Student: Here are the two sequences.

The target, the regulatory protein CysB from Gammaproteobacteria: MMPCYRWNRSIVVPKDHPLAQLSTLTLEEVAKYPLVTYVFGFTGRSKLDDAFNRQELTPRVVFTATDADVIKTYVRLGLGVGIVATMAYDNQLDADLVKLDASHLFEASTTRIGIRRGAFLRGYMYDFVELFAPHLTPEVVDQCLKQQNKAELEEYFASFEIPTY

The starting binder, an 81-residue minibinder: FVFKIRIVGGVVYLDLYDDDDDDDDDDGANRIVVVVDDDDDVDVDDESKPPPPNDAAAKFYARMMLRIARRLRREDERRRQ

Predicted complex (target, then binder):
Amino acid sequence: MMPCYRWNRSIVVPKDHPLAQLSTLTLEEVAKYPLVTYVFGFTGRSKLDDAFNRQELTPRVVFTATDADVIKTYVRLGLGVGIVATMAYDNQLDADLVKLDASHLFEASTTRIGIRRGAFLRGYMYDFVELFAPHLTPEVVDQCLKQQNKAELEEYFASFEIPTY
Amino acid sequence: FVFKIRIVGGVVYLDLYDDDDDDDDDDGANRIVVVVDDDDDVDVDDESKPPPPNDAAAKFYARMMLRIARRLRREDERRRQ
């Protein structure tokens, strides 16, 4: 499994929400409001729970969903403060909402790509992987396929700059 | 080639099949797997539970993968013409 992207979370609120006035978000301030976020066990929900628990905060989760569009819909209705993956916010479609960077509040997640080894790897497989993640060139992919343990693979990618959302 | 995209929780599968069926069934079929979040020890293959709903971030990556697969299929078809 090769790392492709890291991605962070953002908080979405209606315009003029008190959280949008803060220069630096804290979990303490966020926990003052009802939350709308992902269903337990999905999209790294456990990392959200862990972050609050470490500061001994008990957030008031009033609604959960599996789809960021649903989360944003309920934020628009005033149900609460939304927590979504940052790439789920669209600057054009969601311009009525304020996106607040929460990358300092929650641990980033890593998306990984794996290839099933068949009899041989076709050229369109290499092309696909490189189009998906530009740092995964055919040479890099071949090098990863030669690795037999996760420690060697992680060391190999330690020098790479992984795109972040 | 022919492809099929499937989302299971936080995992996106892309199965790729060659158009040339004059070979045997290839039991080493090509598959690309994208795992959205590798930090959780969630057992997505637990058959004793209903499949989890699709992950919102997995939908984002599945759209990207679909766009790429369609592009590559169009390019492959042009080369065969």
């Amino acid at each position: 499994m090769m790392p492709c992207y890291r991605w962070n979370r953002s908080i979405v609120v209606p315009k003029d929400h008190p959280l949008a006035q803060l220069s630096t978000l804290t979990l303490e301030e966020v926990a003052k409001y009802p939350l709308v976020t992902y269903v337990f066990g999905f999209t790294g929900r456990s990392k959200l729970d862990d972050a609050f628990n470490r500061q001994e905060l008990t957030p008031r989760v009033v609604f959960t969903a599996t789809d960021a569009d649903v989360i944003k819909t309920y934020v628009r209705l005033g149900l609460g403060v939304g927590i979504v993956a940052t790439m789920a916010y669209d600057n054009q479609l969601d311009a009525d909402l304020v996106k607040l960077d929460a990358s300092h509040l929650f641990e980033a997640s890593t998306t990984r790509i794996g290839i099933r080894r068949g009899a041989f790897l076709r050229g369109y497989m290499y092309d696909f992987v490189e189009l998906f993640a530009p740092h995964l060139t055919p040479e890099v992919v071949d090098q990863c396929l030669k690795q037999q343990n996760k420690a060697e693979l992680e060391e190999y990618f330690a020098s790479f700059e992984i795109p972040t959302y | 080639f022919v492809f099929k995209i499937r989302i299971v929780g936080g995992v996106v599968y892309l199965d790729l099949y060659d158009d040339d069926d004059d070979d045997d069934d290839d039991d080493g079929a090509n598959r690309i797997v994208v795992v959205v979040d590798d930090d959780d020890d969630v057992d997505v293959d637990d058959e004793s539970k209903p499949p989890p709903p699709n992950d919102a971030a997995a939908k984002f990556y599945a759209r990207m993968m679909l766009r790429i697969a369609r592009r590559l299929r169009r390019e492959d078809e042009r080369r065969r013409q």

What does the site look like?

Tutor: All structures and binding effects here are computed, with nothing measured. The binder's third strand pairs with the target's strand at Arg112, Gly114 and Arg116. Binder strands and helix together cover a hydrophobic patch formed by target Ile113, Tyr124, Met125, Phe128, Leu131 and Phe132. Binder Tyr61 sits among target Tyr5, Met87, Thr111 and Phe132, and a binder loop meets target Phe42 and Thr43.

Student: The first candidate has the substitutions Ala29→Gly and Ala57→Leu. Is predicted binding up, down or flat?

Tutor: Flat. Loop position 29 only grazes the target either way. In the helix, Leu57 reaches target Trp7 and Met87, but binder Asp37 loses its salt bridge to target Lys47, so gains and losses may cancel. The starting design stays.

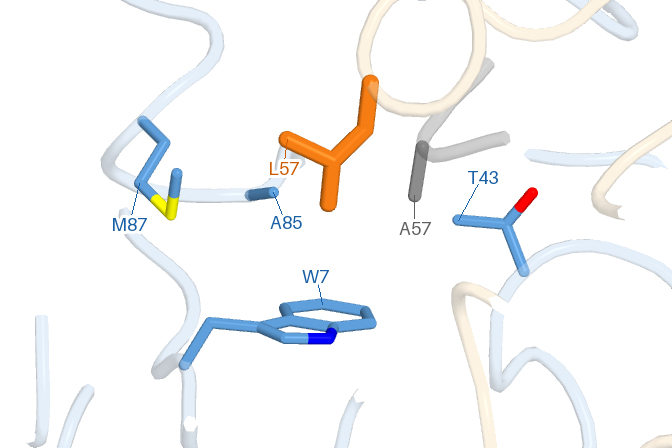
Ala57→Leu near target Trp7, Thr43 and Met87, with the old side chain gray, the new one orange and target residues blue. Only one of the repeated predictions is pictured each time, with dashes for its possible hydrogen bonds; the text counts only contacts that most of the models share.

Student: Will Leu14→Gln and Leu16→Tyr let the binder engage the target more strongly?

Tutor: No, far less strongly in the prediction, and both are dropped. These second-strand leucines cover target Phe128, Tyr124 and Met125. The candidate cannot be placed reliably, so its contacts are unknown. Burying an amide and a hydroxyl in that greasy patch may be costly.

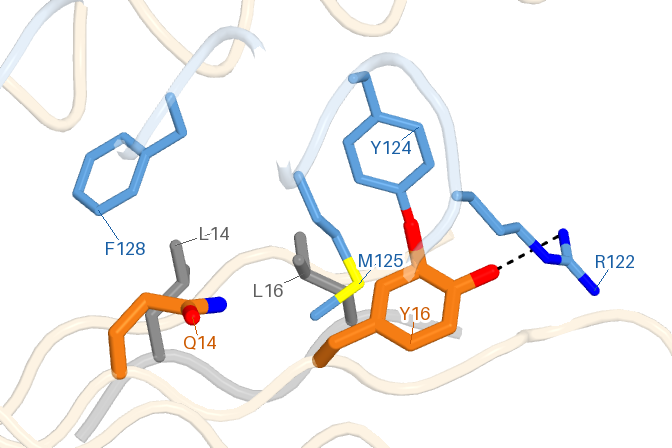
Leu14→Gln and Leu16→Tyr with target Tyr124, Met125 and Phe128.

Student: Would you expect Phe1→Met and Met65→Ala to destabilise the complex?

Tutor: No, it is predicted to be stabilised, and this becomes the best design so far. The binder's first residue loses steady contact with target Tyr124. In the helix, Ala65 still touches target Phe128 but no longer Phe132. A smaller side chain might let the helix settle, though the contacts don't explain the gain.

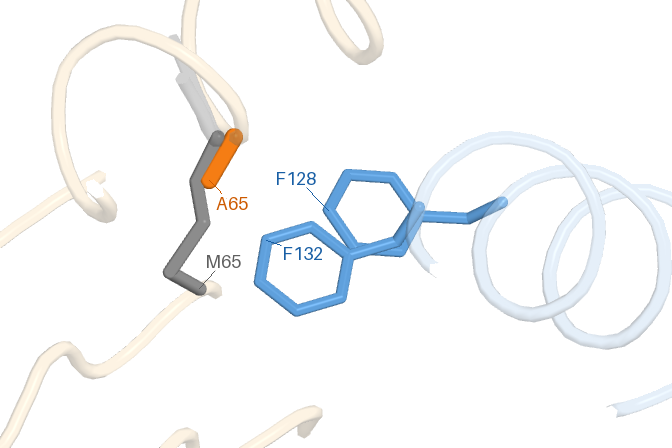
Met65→Ala beside target Phe128 and Phe132.

Student: Will the target be bound less tightly after Val34→Ile and Tyr61→Phe?

Tutor: No, more tightly by the prediction, so both are kept. Ile34 offers a little more hydrocarbon to the same target residues, Ile113 and Phe132. Binder Tyr61 has already lost its hydrogen bond to target Thr111, so its hydroxyl may be dispensable. Phe61 keeps the ring's neighbours and adds target Trp7 and Tyr165. Either substitution could be responsible.

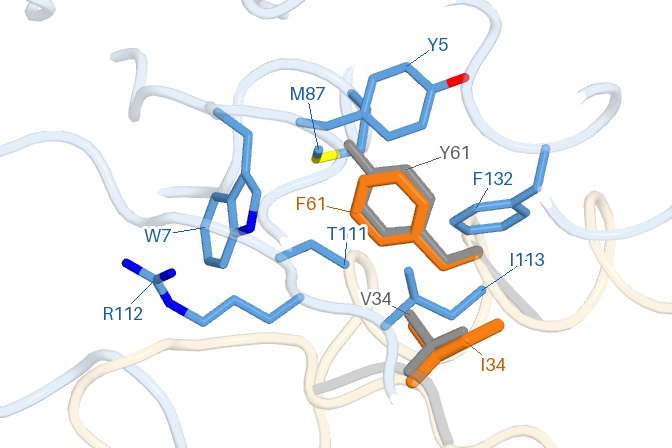
Tyr61→Phe and Val34→Ile among target Tyr5, Trp7, Met87, Thr111, Ile113 and Phe132.

Student: Which way does binding go after Tyr17→Phe and Met64→Lys?

Tutor: It is predicted to stay flat, and neither is kept. Strand position 17 only brushes target Tyr124 with either ring. Lys64 lies against target Tyr5 and Phe132 as methionine does, probably using its hydrocarbon stem.

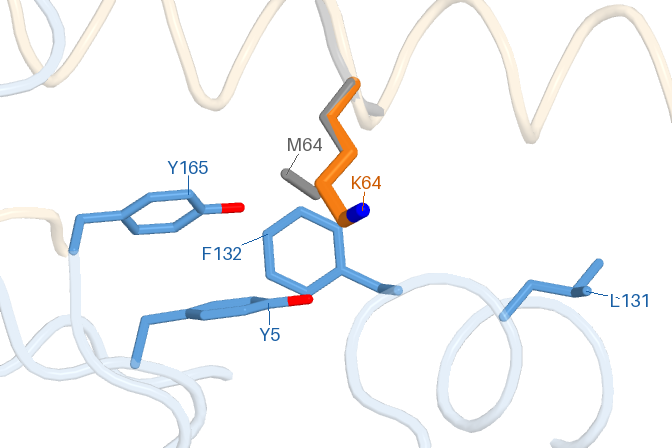
Met64→Lys near target Tyr5, Leu131, Phe132 and Tyr165.

Student: Do Asp18→Arg, Ile32→Leu, Val36→Ile and Pro52→His strengthen the engagement?

Tutor: No, it is modelled as about equally strong, so nothing carries forward. Arg18 gives up the salt bridge to target Arg122, but binder Asp21 takes it over. Leu32 extends to target Ile115 and Val129, and His52 hydrogen-bonds to the backbone of target Gly41. Ile36 keeps the backbone bonds to target Trp7 and Thr111. Added contacts need not improve a design.

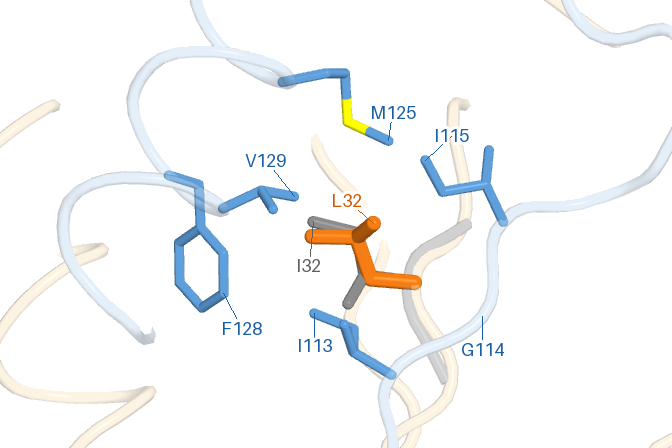
Ile32→Leu near target Ile113, Ile115, Met125, Phe128 and Val129.

Student: Would Leu16→Phe and Asn30→Gln destabilise the complex?

Tutor: No, the prediction is a more stable complex, making this the best design so far. Phe16 keeps target Tyr124 and Met125 and adds Phe128, bringing a nonpolar ring to an aromatic patch. On the third strand, the longer Gln30 hydrogen-bonds to the backbone of target Phe120 instead of Gly118 and also touches Arg122. Both could contribute.

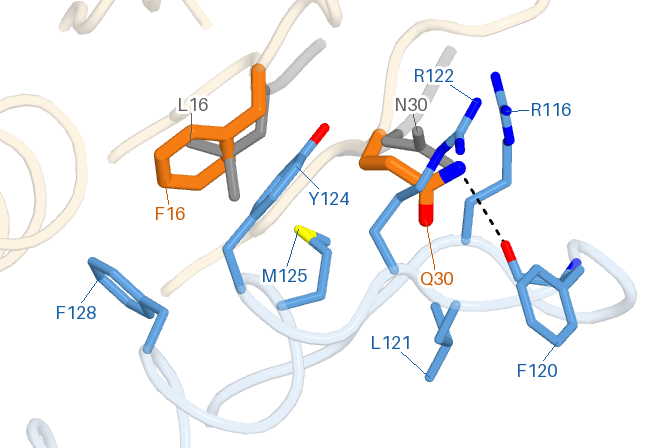
Asn30→Gln and Leu16→Phe with target Phe120, Arg122, Tyr124, Met125 and Phe128.

Student: Is the target held less tightly after Phe16→Met and Leu72→His?

Tutor: Yes, much less tightly in the model, and both are discarded. Met16 retains the ring's partners. In the helix, His72 loses leucine's contacts with target Phe128 and Leu131, touching Tyr124 and Asp127 instead. I suspect the polar histidine covers this patch poorly, though losing the ring at 16 may also matter.

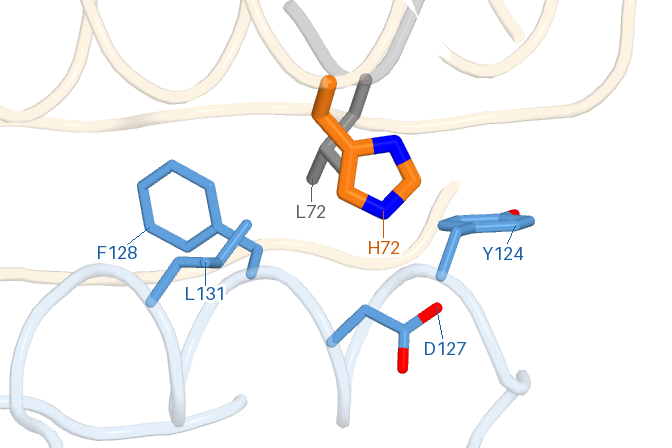
Leu72→His near target Tyr124, Asp127, Phe128 and Leu131.

Student: Up, down or flat after Gln30→Asn and Asn54→Pro?

Tutor: Flat, as predicted, so the best design so far stands. Asn30 loses the bond to target Phe120 but still touches Met125. Loop position 54 only skims target Phe42 and Thr66 either way. This hints that Phe16 matters more than Gln30 in the earlier gain.

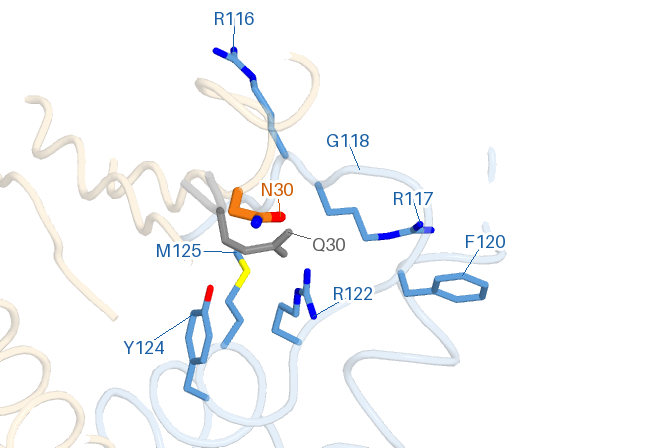
Gln30→Asn near target Phe120, Arg122 and Met125.

Student: Will Ala29→Lys, Ile32→Leu, Ala57→Lys and Phe61→Leu give stronger engagement?

Tutor: No, the computed engagement is far weaker, and all are dropped. Leu61 retains only target Tyr5, losing Trp7, Met87, Thr111, Phe132 and Tyr165. Lys57 brings a charge beside target Tyr5 and Trp7, Lys29 loses a backbone bond to target Arg116, and Leu32 keeps the same partners. An underfilled pocket at 61 is a likely cause, but it isn't isolated.

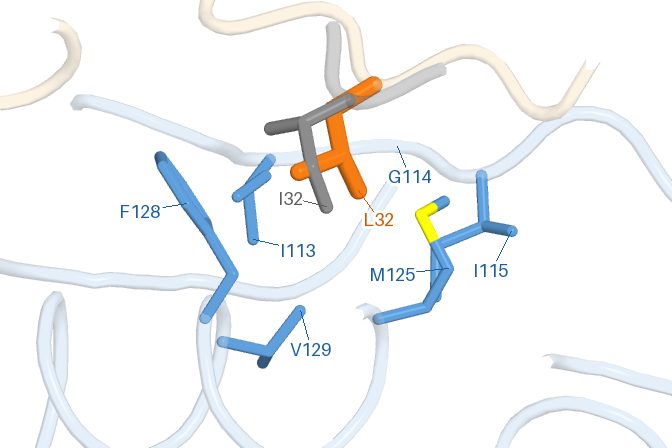
Ile32→Leu beside target Ile113, Ile115, Met125 and Phe128.

Student: Would you expect Asp40→Gly and Ala56→Ser to make the complex less stable?

Tutor: No, predicted stability stays about the same, and neither is kept. Loop position 40 has no lasting contact either way. At the start of the helix, Ser56 trades contact with target Ala88 for a hydrogen bond to Tyr38, apparently an even exchange.

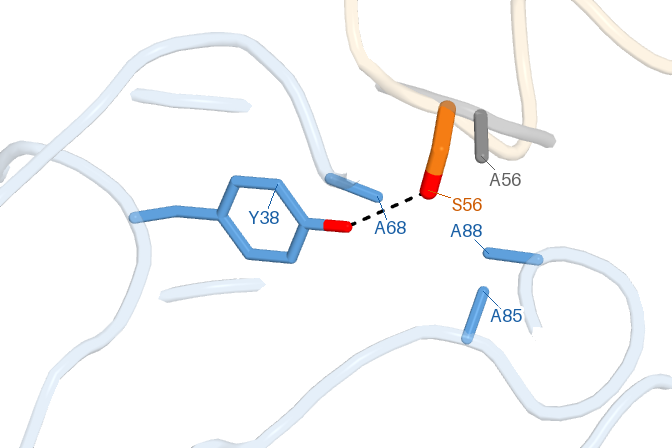
Ala56→Ser near target Tyr38, Ala68 and Ala88.

Student: Will binding be looser after Asn54→Pro, Ala56→Pro, Met64→Lys and Glu77→Arg?

Tutor: No, it is predicted to be tighter, and all carry forward. Pro56 nestles against target Tyr38, Phe42 and Thr66, while neighbouring binder Asp55 gains hydrogen bonds to target Thr43. Proline suits a helix's first turn and may steady this junction. Pro54 and Lys64 change their contacts little and appear in earlier flat candidates, and Arg77 has no steady contact. That points to Pro56, without proving it.

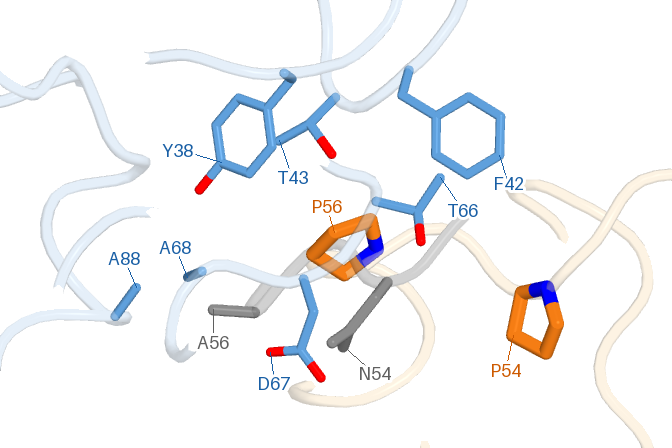
Ala56→Pro and Asn54→Pro with target Tyr38, Phe42, Thr43 and Thr66.

Student: Is binding up, down or flat with Gln30→Asn and Leu66→Phe?

Tutor: Flat in the prediction, so neither stays. Asn30 exchanges bonds to the backbone of target Phe120 and Arg122 for one to Tyr124. Helix position 66 makes no steady target contact with either side chain.

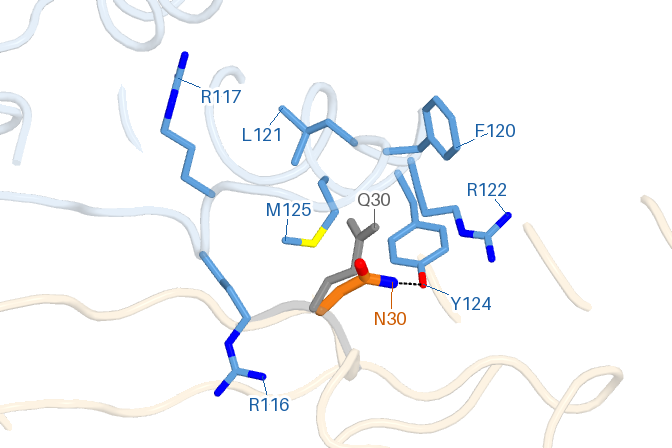
Gln30→Asn near target Phe120, Arg122, Tyr124 and Met125.

Student: Does the binder engage more strongly with Asp27→Arg and Gln30→Asn?

Tutor: No, about as strongly in the model, and the best design so far is unchanged. Loop residue Asp27 grazes target Gly118, whereas Arg27 finds no steady partner. Asn30 again bonds to target Tyr124 and touches Met125, so either amide seems to serve.

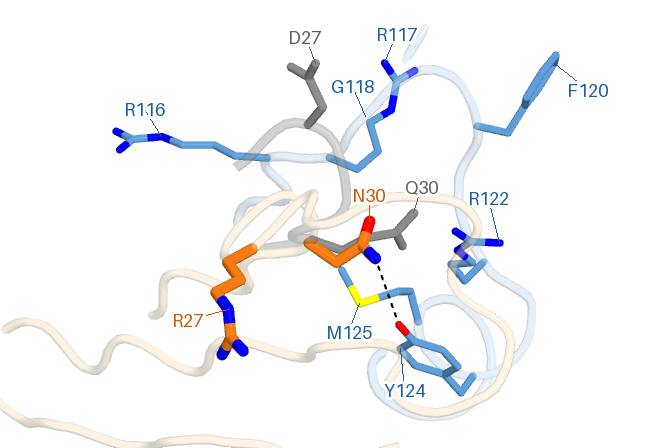
Gln30→Asn and Asp27→Arg near target Gly118, Arg122, Tyr124 and Met125.

Student: Would Leu14→Val and Asp19→Val destabilise the complex?

Tutor: No, its stability is expected to stay similar, and neither is kept. Val14 still touches target Phe128, and loop position 19 has no stable contact before or after. A smaller side chain that remains hydrophobic seems acceptable at 14.

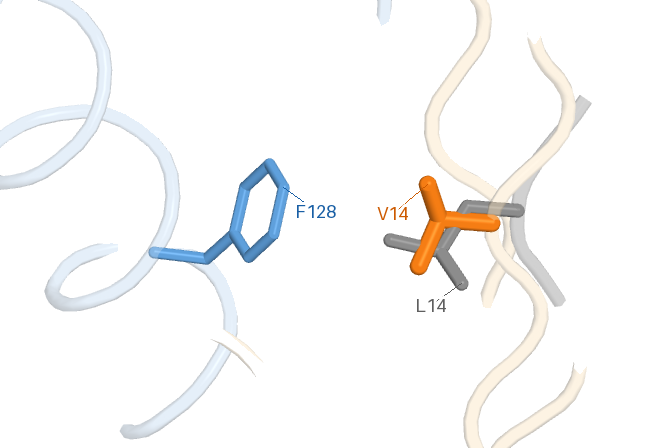
Leu14→Val beside target Phe128.

Student: Will the target be bound less tightly after Pro54→His and Ile68→Met?

Tutor: Yes, less tightly by the prediction, so both are dropped. In the helix, Met68 keeps target Phe128 and Leu131 but loses Phe132, perhaps fitting less snugly than branched isoleucine. His54 remains peripheral, though binder Asp55 loses contact with target Phe42. Either could explain the decline.

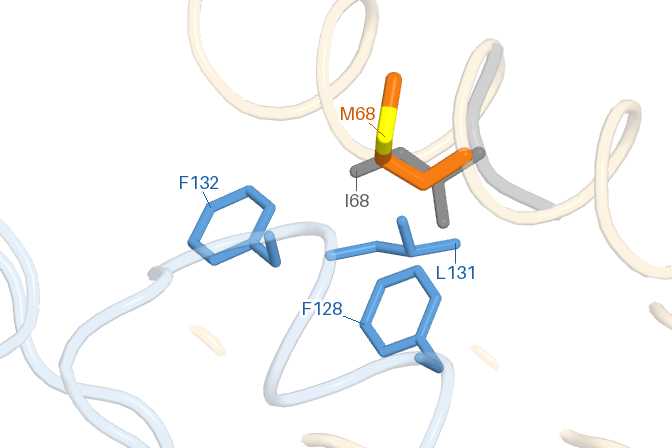
Ile68→Met beside target Phe128, Leu131 and Phe132.

Student: Which design is best overall?

Tutor: The candidate that introduces Pro56. Relative to the start it carries Phe1→Met, Leu16→Phe, Asn30→Gln, Val34→Ile, Asn54→Pro, Ala56→Pro, Tyr61→Phe, Met64→Lys, Met65→Ala and Glu77→Arg. It is predicted to bind far better, with a confidently modelled interface.

Its sequence is: MVFKIRIVGGVVYLDFYDDDDDDDDDDGAQRIVIVVDDDDDVDVDDESKPPPPPDPAAKFFARKALRIARRLRREDRRRRQ

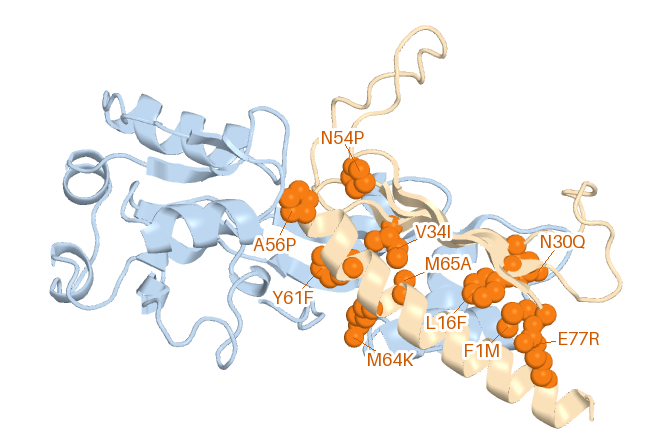
The final complex, with the target pale blue, the binder pale orange and side chains that differ from the start as orange spheres.

Student: So what does this target want from a binder?

Tutor: The predictions favor a paired strand along target Arg112 to Arg116, with nonpolar cover around target Phe128 and Phe132. On the binder's strands, that means leucine or valine at 14, phenylalanine at 16, isoleucine or leucine at 32 and isoleucine at 34. On its helix, they favor Ala65, Ile68 and Leu72, with Phe61 filling the pocket by target Tyr5, Trp7 and Met87, and Pro56 against target Tyr38 and Phe42. Binder Asp18, Asp37 and Lys59 supply salt bridges to target Arg122, Lys47 and Asp67. Position 30 accepts either amide, and 64 accepts methionine or lysine.

The predictions argue against polar groups at binder positions 14, 16 and 72, a smaller residue at 61 alongside a charge at 57, and methionine at 68 alongside histidine at 54. Since the substitutions come in groups, each single-position preference remains an inference.